Side-chain swaps in a nanobody against a Claviceps SWIM-type domain-containing protein

The target is a SWIM-type domain-containing protein from Claviceps, or possibly one domain of it: MRFVTAIIPIFFTYATALDRSCACNSLTPGSPWVYNWELTKYTCRHNYASAANYDSGSGRCIPNRGLMVFDQFQNDCIQAGTKDGFYRYNEDETVDTSQKLWVHYASATCD

The starting binder is a nanobody of 123 residues: DVQLVESGGGLVQPGGSLRLSCAASGFTLSSAPMSWFRQAPGKEREFIGAIRSRSDTTYYADSEKGRFTISRDNSKNTLYLQMNSLRPEDTAVYYCAAAVIDPGNGGRLSNYWGQGTLVTVSS

The predicted pose of the binder on its target:
């Protein structure tokens, strides 16, 4: 941290935010930001299969150990939601690949 | 408790500018994604723009064409809408909204709205 500690205290706050759990949000123009449980579940399982679990009770992606990196999780929501597309899960927890989904905008909320 | 309070509305002449404020309490504004809306008399609520959490990245409705800018001041826990080149058709009640972690909703997000601030653009 020798080169950055003196000049970017606000930058470190953004770049190093670590959180206990995260969720994806989506926005379609005409509506406010909403929690998107389908995008959260997909992103959690797709990007964090061995490192985190989607908790259906809270609706959040919870790391098995340690903390979530906010910027990485937000980028994962955006990538799945707005670029690659994502899928729903069937009641038996298999991926429903019959319809790929997209959202207009995505973001994350972590705590 | 979560509360959003808009202010800064008033009467302005066409071509003028206004900055609206949305003061947040009960949560850290930078941790929640937020958005601005407006509703003109007799019309449906219209999306203006949005901002992501922990980021300055903003999105705008195509109809705004660069006249409006969303920003926030985390030290004041306040979101702003800067409106320039105002027209009579911008006359509306302006609302902010936030998606906030809600313990009363199982720790999921709930949307909260302010009560709005009136902007009148008239000669």
């Amino acid at each position: 941290m020798r080169f950055v500690t003196a000049i970017i205290p606000i930058f470190f706050t953004y770049a190093t935010a670590l959180d206990r759990s995260c969720a994806c949000n989506s926005l379609t123009p005409g509506s406010p930001w909403v929690y998107n449980w389908e995008l959260t579940k997909y992103t959690c399982r797709h990007n964090y299969a061995s490192a985190a679990n989607y908790d259906s009770g809270s609706g959040r992606c919870i790391p098995n150990r340690g903390l979530m990196v906010f910027d990485q999780f937000q980028n994962d929501c955006i990538q799945a939601g707005t670029k690659d597309g994502f899928y729903r899960y069937n009641e038996d927890e298999t991926v429903d690949t019959s319809q790929k989904l997209w959202v207009h905008y995505a973001s994350a909320t972590c705590d | 408790d979560v509360q959003l309070v808009e202010s800064g509305g008033g009467l302005v002449q066409p071509g003028g500018s206004l900055r609206l404020s949305c003061a947040a309490s009960g949560f850290t504004l930078s941790s929640a994604p937020m958005s601005w809306f407006r509703q003109a008399p007799g019309k449906e609520r219209e999306f203006i723009g949005a901002i992501r959490s922990r980021s300055d990245t903003t999105y705008y409705a195509d109809s705004e064409k660069g006249r409006f800018t969303i920003s926030r001041d985390n030290s004041k826990n306040t979101l702003y809408l800067q409106m320039n080149s105002l027209r009579p058709e911008d006359t509306a009640v302006y609302y902010c909204a936030a998606a906030v972690i809600d313990p009363g909703n199982g720790g999921r997000l709930s949307n909260y709205w302010g009560q709005g601030t009136l902007v009148t653009v008239s000669s």

The site on the target comprises a loop around Trp33, strands bearing Asn25, Arg60 and Tyr105 through Asp111, and the helical residues Phe70, Gln74 and Ile78, with Asp19 nearby. The binder meets it with all three binding loops (CDR1, CDR2 and CDR3) and part of its framework. Numbering is sequential along each chain, with no antibody scheme applied. All structures and binding changes are computed predictions, not observations.

The predicted outcome of valine in place of Pro33, in CDR1, is a loss of binding relative to the starting design. The proline rests against target Trp33, and the variant cannot be placed reliably on the target. A branched side chain may fit here less well than the compact ring.

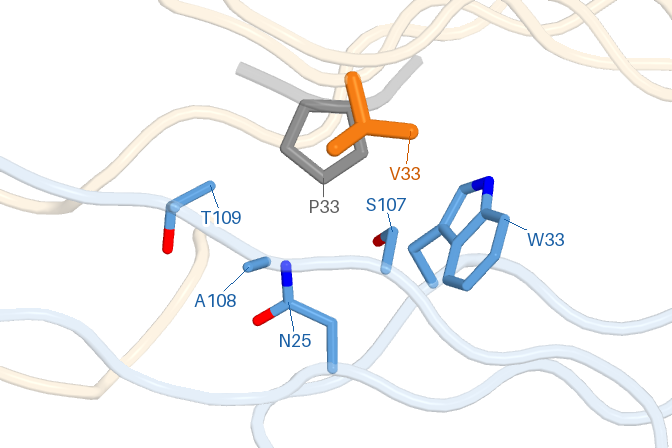
Valine in place of Pro33 near target Trp33 and Ser107, with the old side chain gray, the new one orange and target residues blue. Only one of the repeated predictions is pictured each time, with dashes for its possible hydrogen bonds; the discussion ignores those that don't recur across predictions.

The binder bearing aspartate in place of Pro33 and threonine in place of Asn111, in CDR3, is predicted to engage about as tightly as the starting design. Its pose differs, however. Asp33 forms a salt bridge with target Arg88 while lying near the like charge of Glu38, and Thr111 makes a backbone hydrogen bond to target Thr28. The tie therefore says little about the original pose, and neither swap is kept.

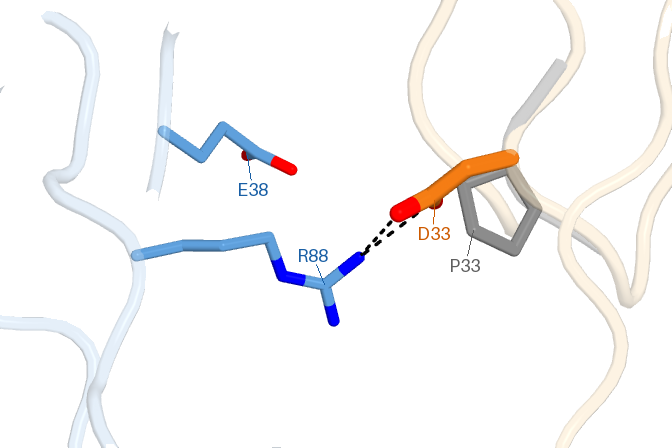
Aspartate in place of Pro33 near target Glu38 and Arg88, with the old binder laid onto the new pose.

With isoleucine in place of Ala50 in CDR2 and valine in place of Leu109 in CDR3, modelled binding strength seems lower than at the start. Ala50 touches target Trp33, while Leu109 reaches target Tyr35 and Thr109. No dependable pose emerges, so crowding at the first position and lost reach at the second remain guesses.

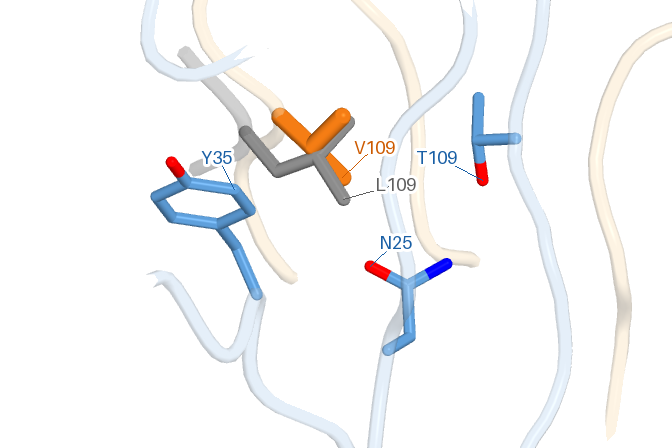
Valine in place of Leu109 near target Tyr35 and Thr109.

The variant with tyrosine in place of Ser31 in CDR1 and leucine in place of Ile101 in CDR3 is predicted to be a far stronger binder. The serine only grazes target Thr109, whereas the longer tyrosine hydrogen-bonds to the backbone of target Thr16. Leucine keeps isoleucine's contacts with target Thr109 and Asp111. The new bond may help, although neither swap is tested alone. Both enter the best design so far.

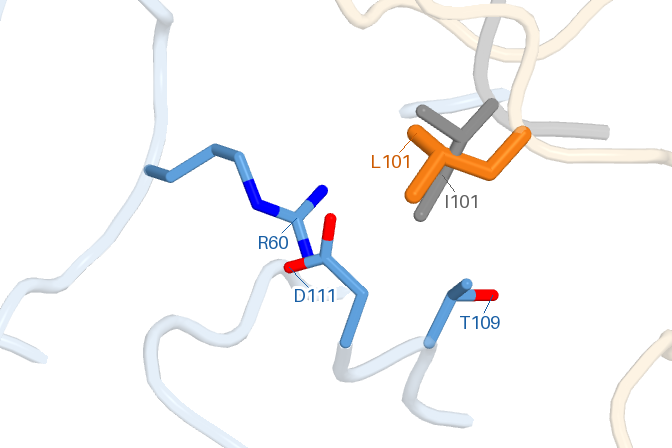
Leucine in place of Ile101 near target Thr109 and Asp111.

Putting asparagine in place of Ser35 in CDR1 and arginine in place of Ile51 in CDR2 strongly disfavors predicted binding. Ser35 scarcely meets target Pro32, and Ile51 bonds to target Trp33 through its backbone. These contacts do not explain the loss, and the variant's pose is uncertain.

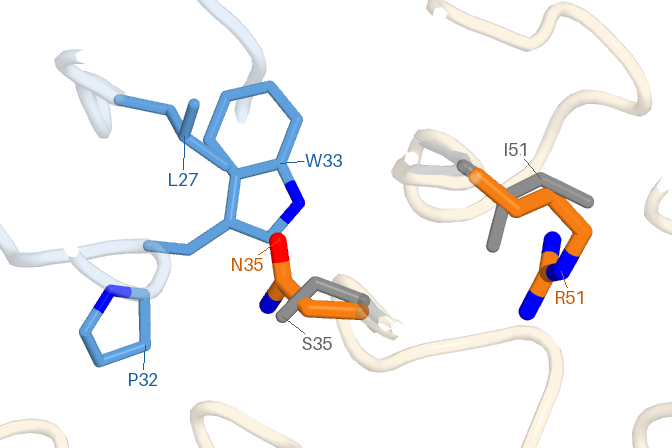
Asparagine in place of Ser35 and arginine in place of Ile51, overlaid on the earlier pose near target Pro32 and Trp33.

The computed outcome of phenylalanine in place of Ala99, in CDR3, is a gain in binding. Alanine reaches only target Trp33, but the aromatic ring also lies against Asn25, Val34 and Tyr35, apparently filling space that a methyl group leaves empty. Elsewhere, binder Tyr31 gains contact with target Ala17 and binder Ser53 bonds to target Gln74, while binder Arg52 leaves target Trp33. The swap is carried forward.

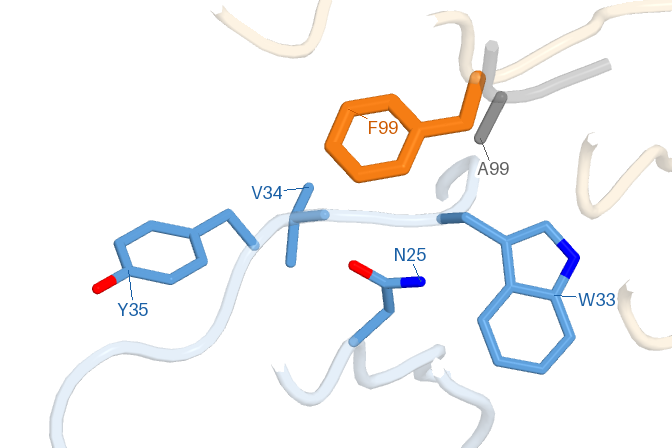
Phenylalanine in place of Ala99 near target Asn25, Trp33, Val34 and Tyr35.

The binder bearing lysine in place of Arg52 and tyrosine in place of Ser53, both in CDR2, is expected to engage far less tightly than the best design so far. Arg52 lies along target Gln74, Ile78 and Ser107, and Ser53 hydrogen-bonds to target Gln74 and the Ala108 backbone. Tyrosine may be too large for the serine's niche, though there is no trustworthy pose to confirm this.

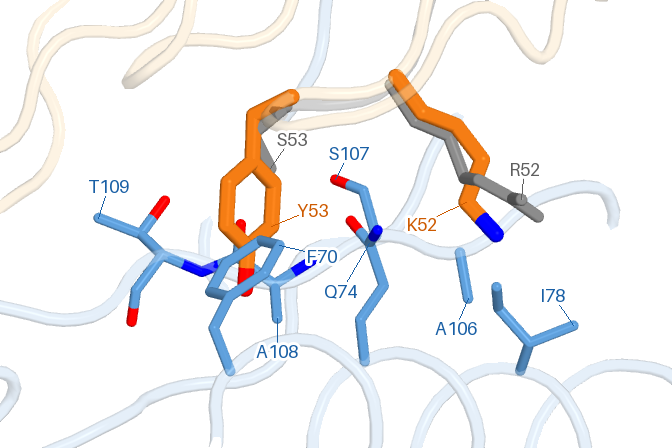
Lysine in place of Arg52 and tyrosine in place of Ser53, overlaid on the earlier pose near target Gln74 and Ala108.

With valine in place of both Met34 in CDR1 and Arg54 in CDR2, predicted binding strength seems much lower. Met34 makes a backbone hydrogen bond to target Trp33. Arg54 forms a salt bridge with target Asp19, rests on Tyr14 and Phe70, and bonds to the Cys110 backbone. The new pose is unresolved, but valine lacks the charge and length for arginine's roles.

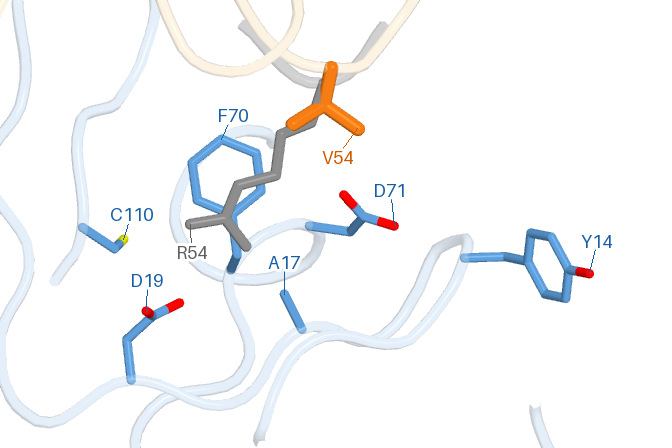
Valine in place of Arg54 near target Asp19, Phe70 and Cys110.

The variant with tryptophan in place of Arg54 and isoleucine in place of Leu101 is modelled as a far weaker binder, with no settled pose. Tryptophan offers a broad surface but no positive charge for target Asp19. Undoing the earlier leucine swap beside target Asp111 may also contribute.

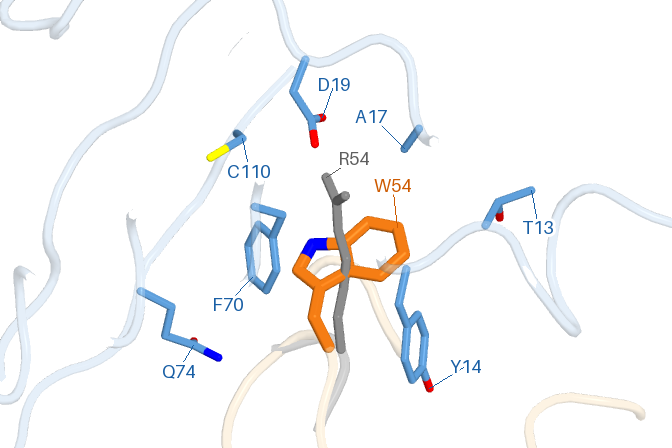
Tryptophan in place of Arg54, overlaid on the earlier pose near target Asp19 and Phe70.

Within CDR2, asparagine in place of Ser55 together with tryptophan in place of Tyr59 strongly disfavors computed binding. Ser55 brushes target Gln74, while asparagine finds no steady partner. The tryptophan retains tyrosine's contacts with target Trp33 and Tyr105. The damage may be indirect, since binder Arg52 loses target Gln74 and Ser107, and binder Arg54 loses its salt bridge to target Asp19.

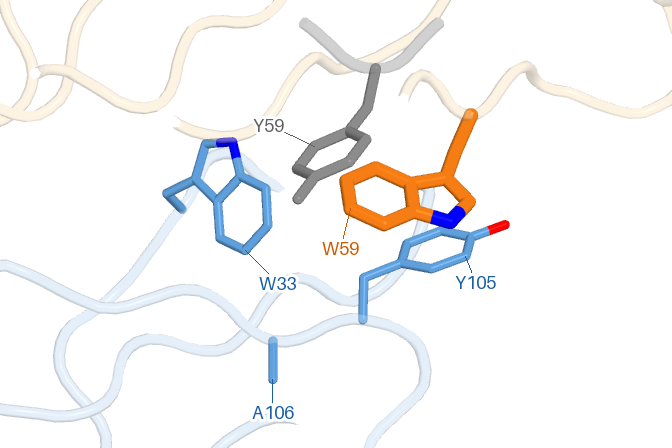
Tryptophan in place of Tyr59 near target Trp33 and Tyr105.

The predicted outcome of lysine in place of Ser30, in CDR1, and asparagine in place of Arg54 is a large loss of binding. The variant cannot be positioned with confidence. Ser30 has only a glancing contact with target Tyr14, so the likelier cause is that short, neutral asparagine cannot reproduce the arginine's interactions.

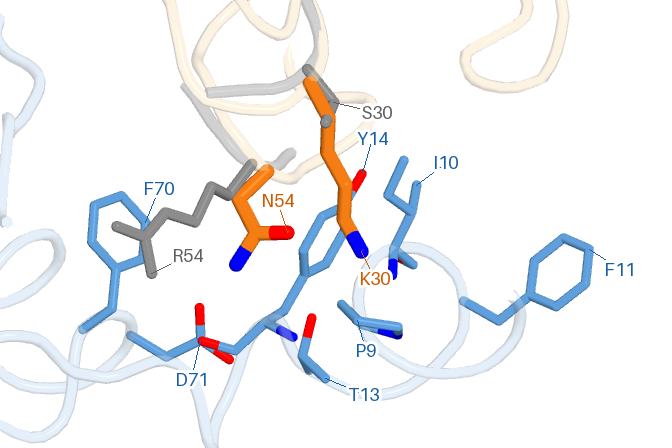
Lysine in place of Ser30 and asparagine in place of Arg54, overlaid on the earlier pose near target Tyr14 and Phe70.

The binder bearing lysine in place of Arg54 and valine in place of Asn111 is predicted to engage much less tightly, and its pose is unclear. Lysine keeps the charge but lacks arginine's flat guanidinium group, which can bond to several partners while stacking. The second swap could matter too, because binder Asn111 touches target Pro32 and bonds to the Trp33 backbone, and valine's side chain cannot form hydrogen bonds.

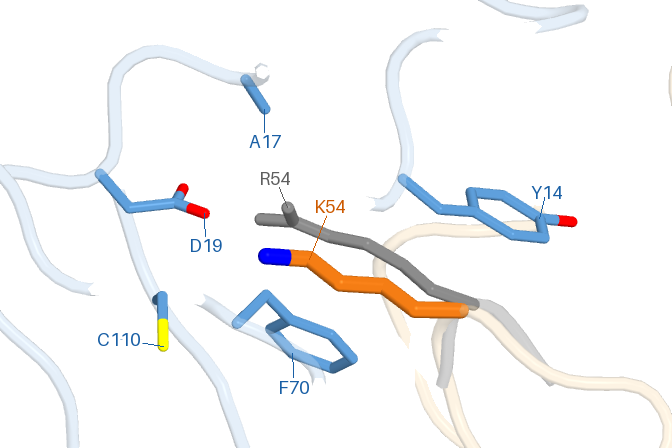
Lysine in place of Arg54, overlaid on the earlier pose near target Asp19 and Cys110.

With alanine in place of Phe99 and asparagine in place of Leu109, computed binding strength seems lower than for the best design so far. Alanine gives up target Asn25, Val34 and Tyr35. Asparagine trades leucine's packing on target Thr109 for hydrogen bonds to that residue and Asn25, which apparently do not make up for the missing ring.

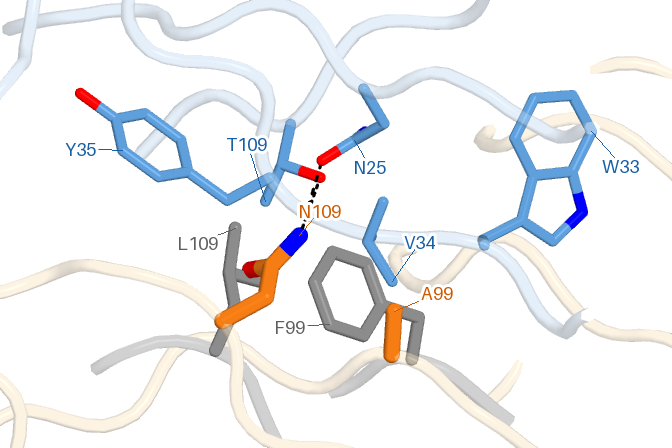
Alanine in place of Phe99 and asparagine in place of Leu109 near target Asn25, Trp33 and Thr109.

The variant with phenylalanine in place of Tyr31 and glycine in place of Ser55 is expected to be a far weaker binder. The first swap removes a hydroxyl from the ring lying on target Ala17, and the second may loosen CDR2 near target Gln74. Without a reliable pose, the cause stays open.

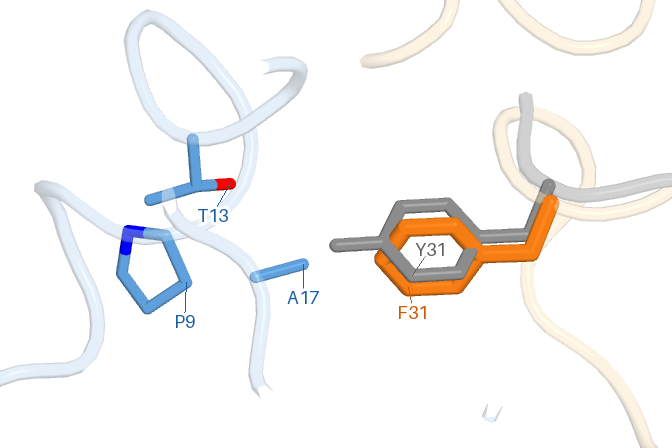
Phenylalanine in place of Tyr31, overlaid on the earlier pose near target Thr13 and Ala17.

Putting threonine in place of Ser30 and glycine in place of Arg54 heavily disfavors modelled binding and leaves the pose undetermined. Threonine is a modest change at the edge of the interface. Glycine removes the entire side chain that reaches target Asp19, Phe70 and Cys110, which is probably the greater cost.

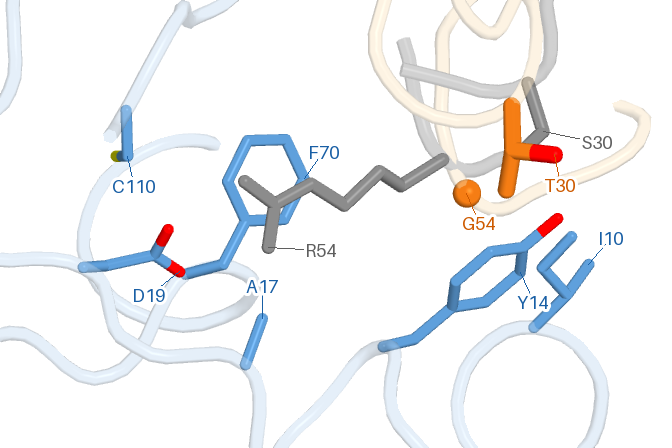
Threonine in place of Ser30 and glycine in place of Arg54, overlaid on the earlier pose near target Tyr14 and Asp19.

The predicted outcome of alanine in place of Arg52 and serine in place of Asn105, in CDR3, is a gain in binding. Alanine loses target Ile78 and only skims Gln74 and Ser107, and binder position 105 has no steady contact before or after. Other binder residues gain: Pro33 meets target Ser107, Phe47 meets target Tyr105, and Tyr59 bonds to the backbone of target Ala106. Removing the bulky arginine may let the surfaces settle closer, though the swaps are not separated. Both are kept.

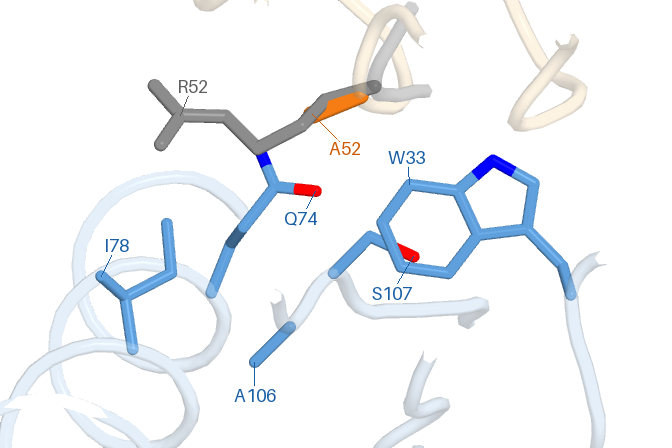
Alanine in place of Arg52 near target Gln74, Ile78 and Ser107.

The binder bearing methionine in place of Phe99 and tyrosine in place of Leu101 is computed to engage less tightly than the best design so far. Flexible methionine keeps most of the ring's partners but misses target Tyr35. Tyrosine gains hydrogen bonds to target Arg60 and Asp111 but loses Thr109, and binder Pro33 parts from target Ser107. Again, added polar bonds seem not to repay lost packing.

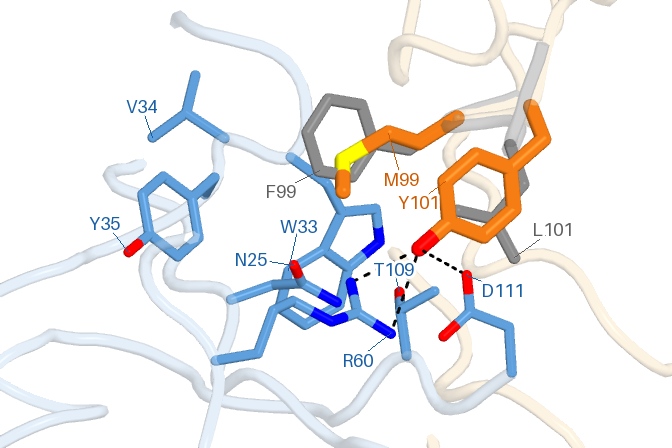
Methionine in place of Phe99 and tyrosine in place of Leu101 near target Tyr35, Arg60 and Asp111.

With tryptophan in place of Pro33 and tyrosine in place of Arg54, predicted binding strength seems far lower, and no convincing pose is found. The large indole may not fit where proline sits against target Trp33 and Ser107, and tyrosine cannot form the salt bridge to target Asp19.

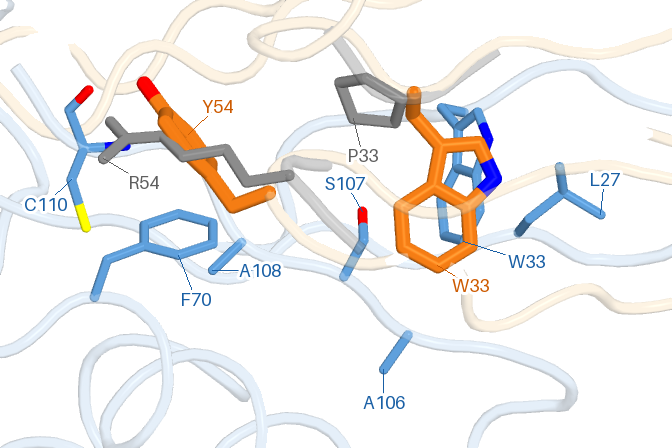
Tryptophan in place of Pro33 and tyrosine in place of Arg54, overlaid on the earlier pose near target Trp33, Phe70 and Ser107.

The best design overall carries Tyr31, Ala52, Phe99, Leu101 and Ser105. It has a confidently modelled interface and is predicted to bind far better than the starting design: DVQLVESGGGLVQPGGSLRLSCAASGFTLSYAPMSWFRQAPGKEREFIGAIASRSDTTYYADSEKGRFTISRDNSKNTLYLQMNSLRPEDTAVYYCAAFVLDPGSGGRLSNYWGQGTLVTVSS

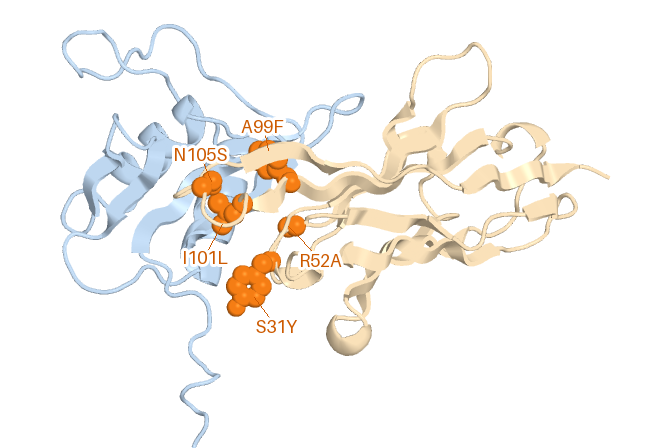
The final complex, with the target pale blue, the binder pale orange and side chains that differ from the start as orange spheres.

The predictions favor a binder that packs closely around the target's Trp33 loop, using compact Pro33 and Ala50, aromatic Tyr59 and Phe99, and the untested framework rings Phe37, Phe47 and Trp113. Phe99 is the only gain traced to a single swap. In CDR2, they favor a small hydrogen-bonding Ser53, and Arg54 to reach target Asp19, Phe70 and Cys110. Every variant lacking that arginine fares far worse, although each carries a second swap. Binder Tyr31 with Leu101, and Ala52 with Ser105, are favored as pairs. The predictions argue against adding bulk at binder positions 33, 50, 53 and 59, disturbing the salt bridge to target Asp19, or giving up CDR3 packing for extra hydrogen bonds.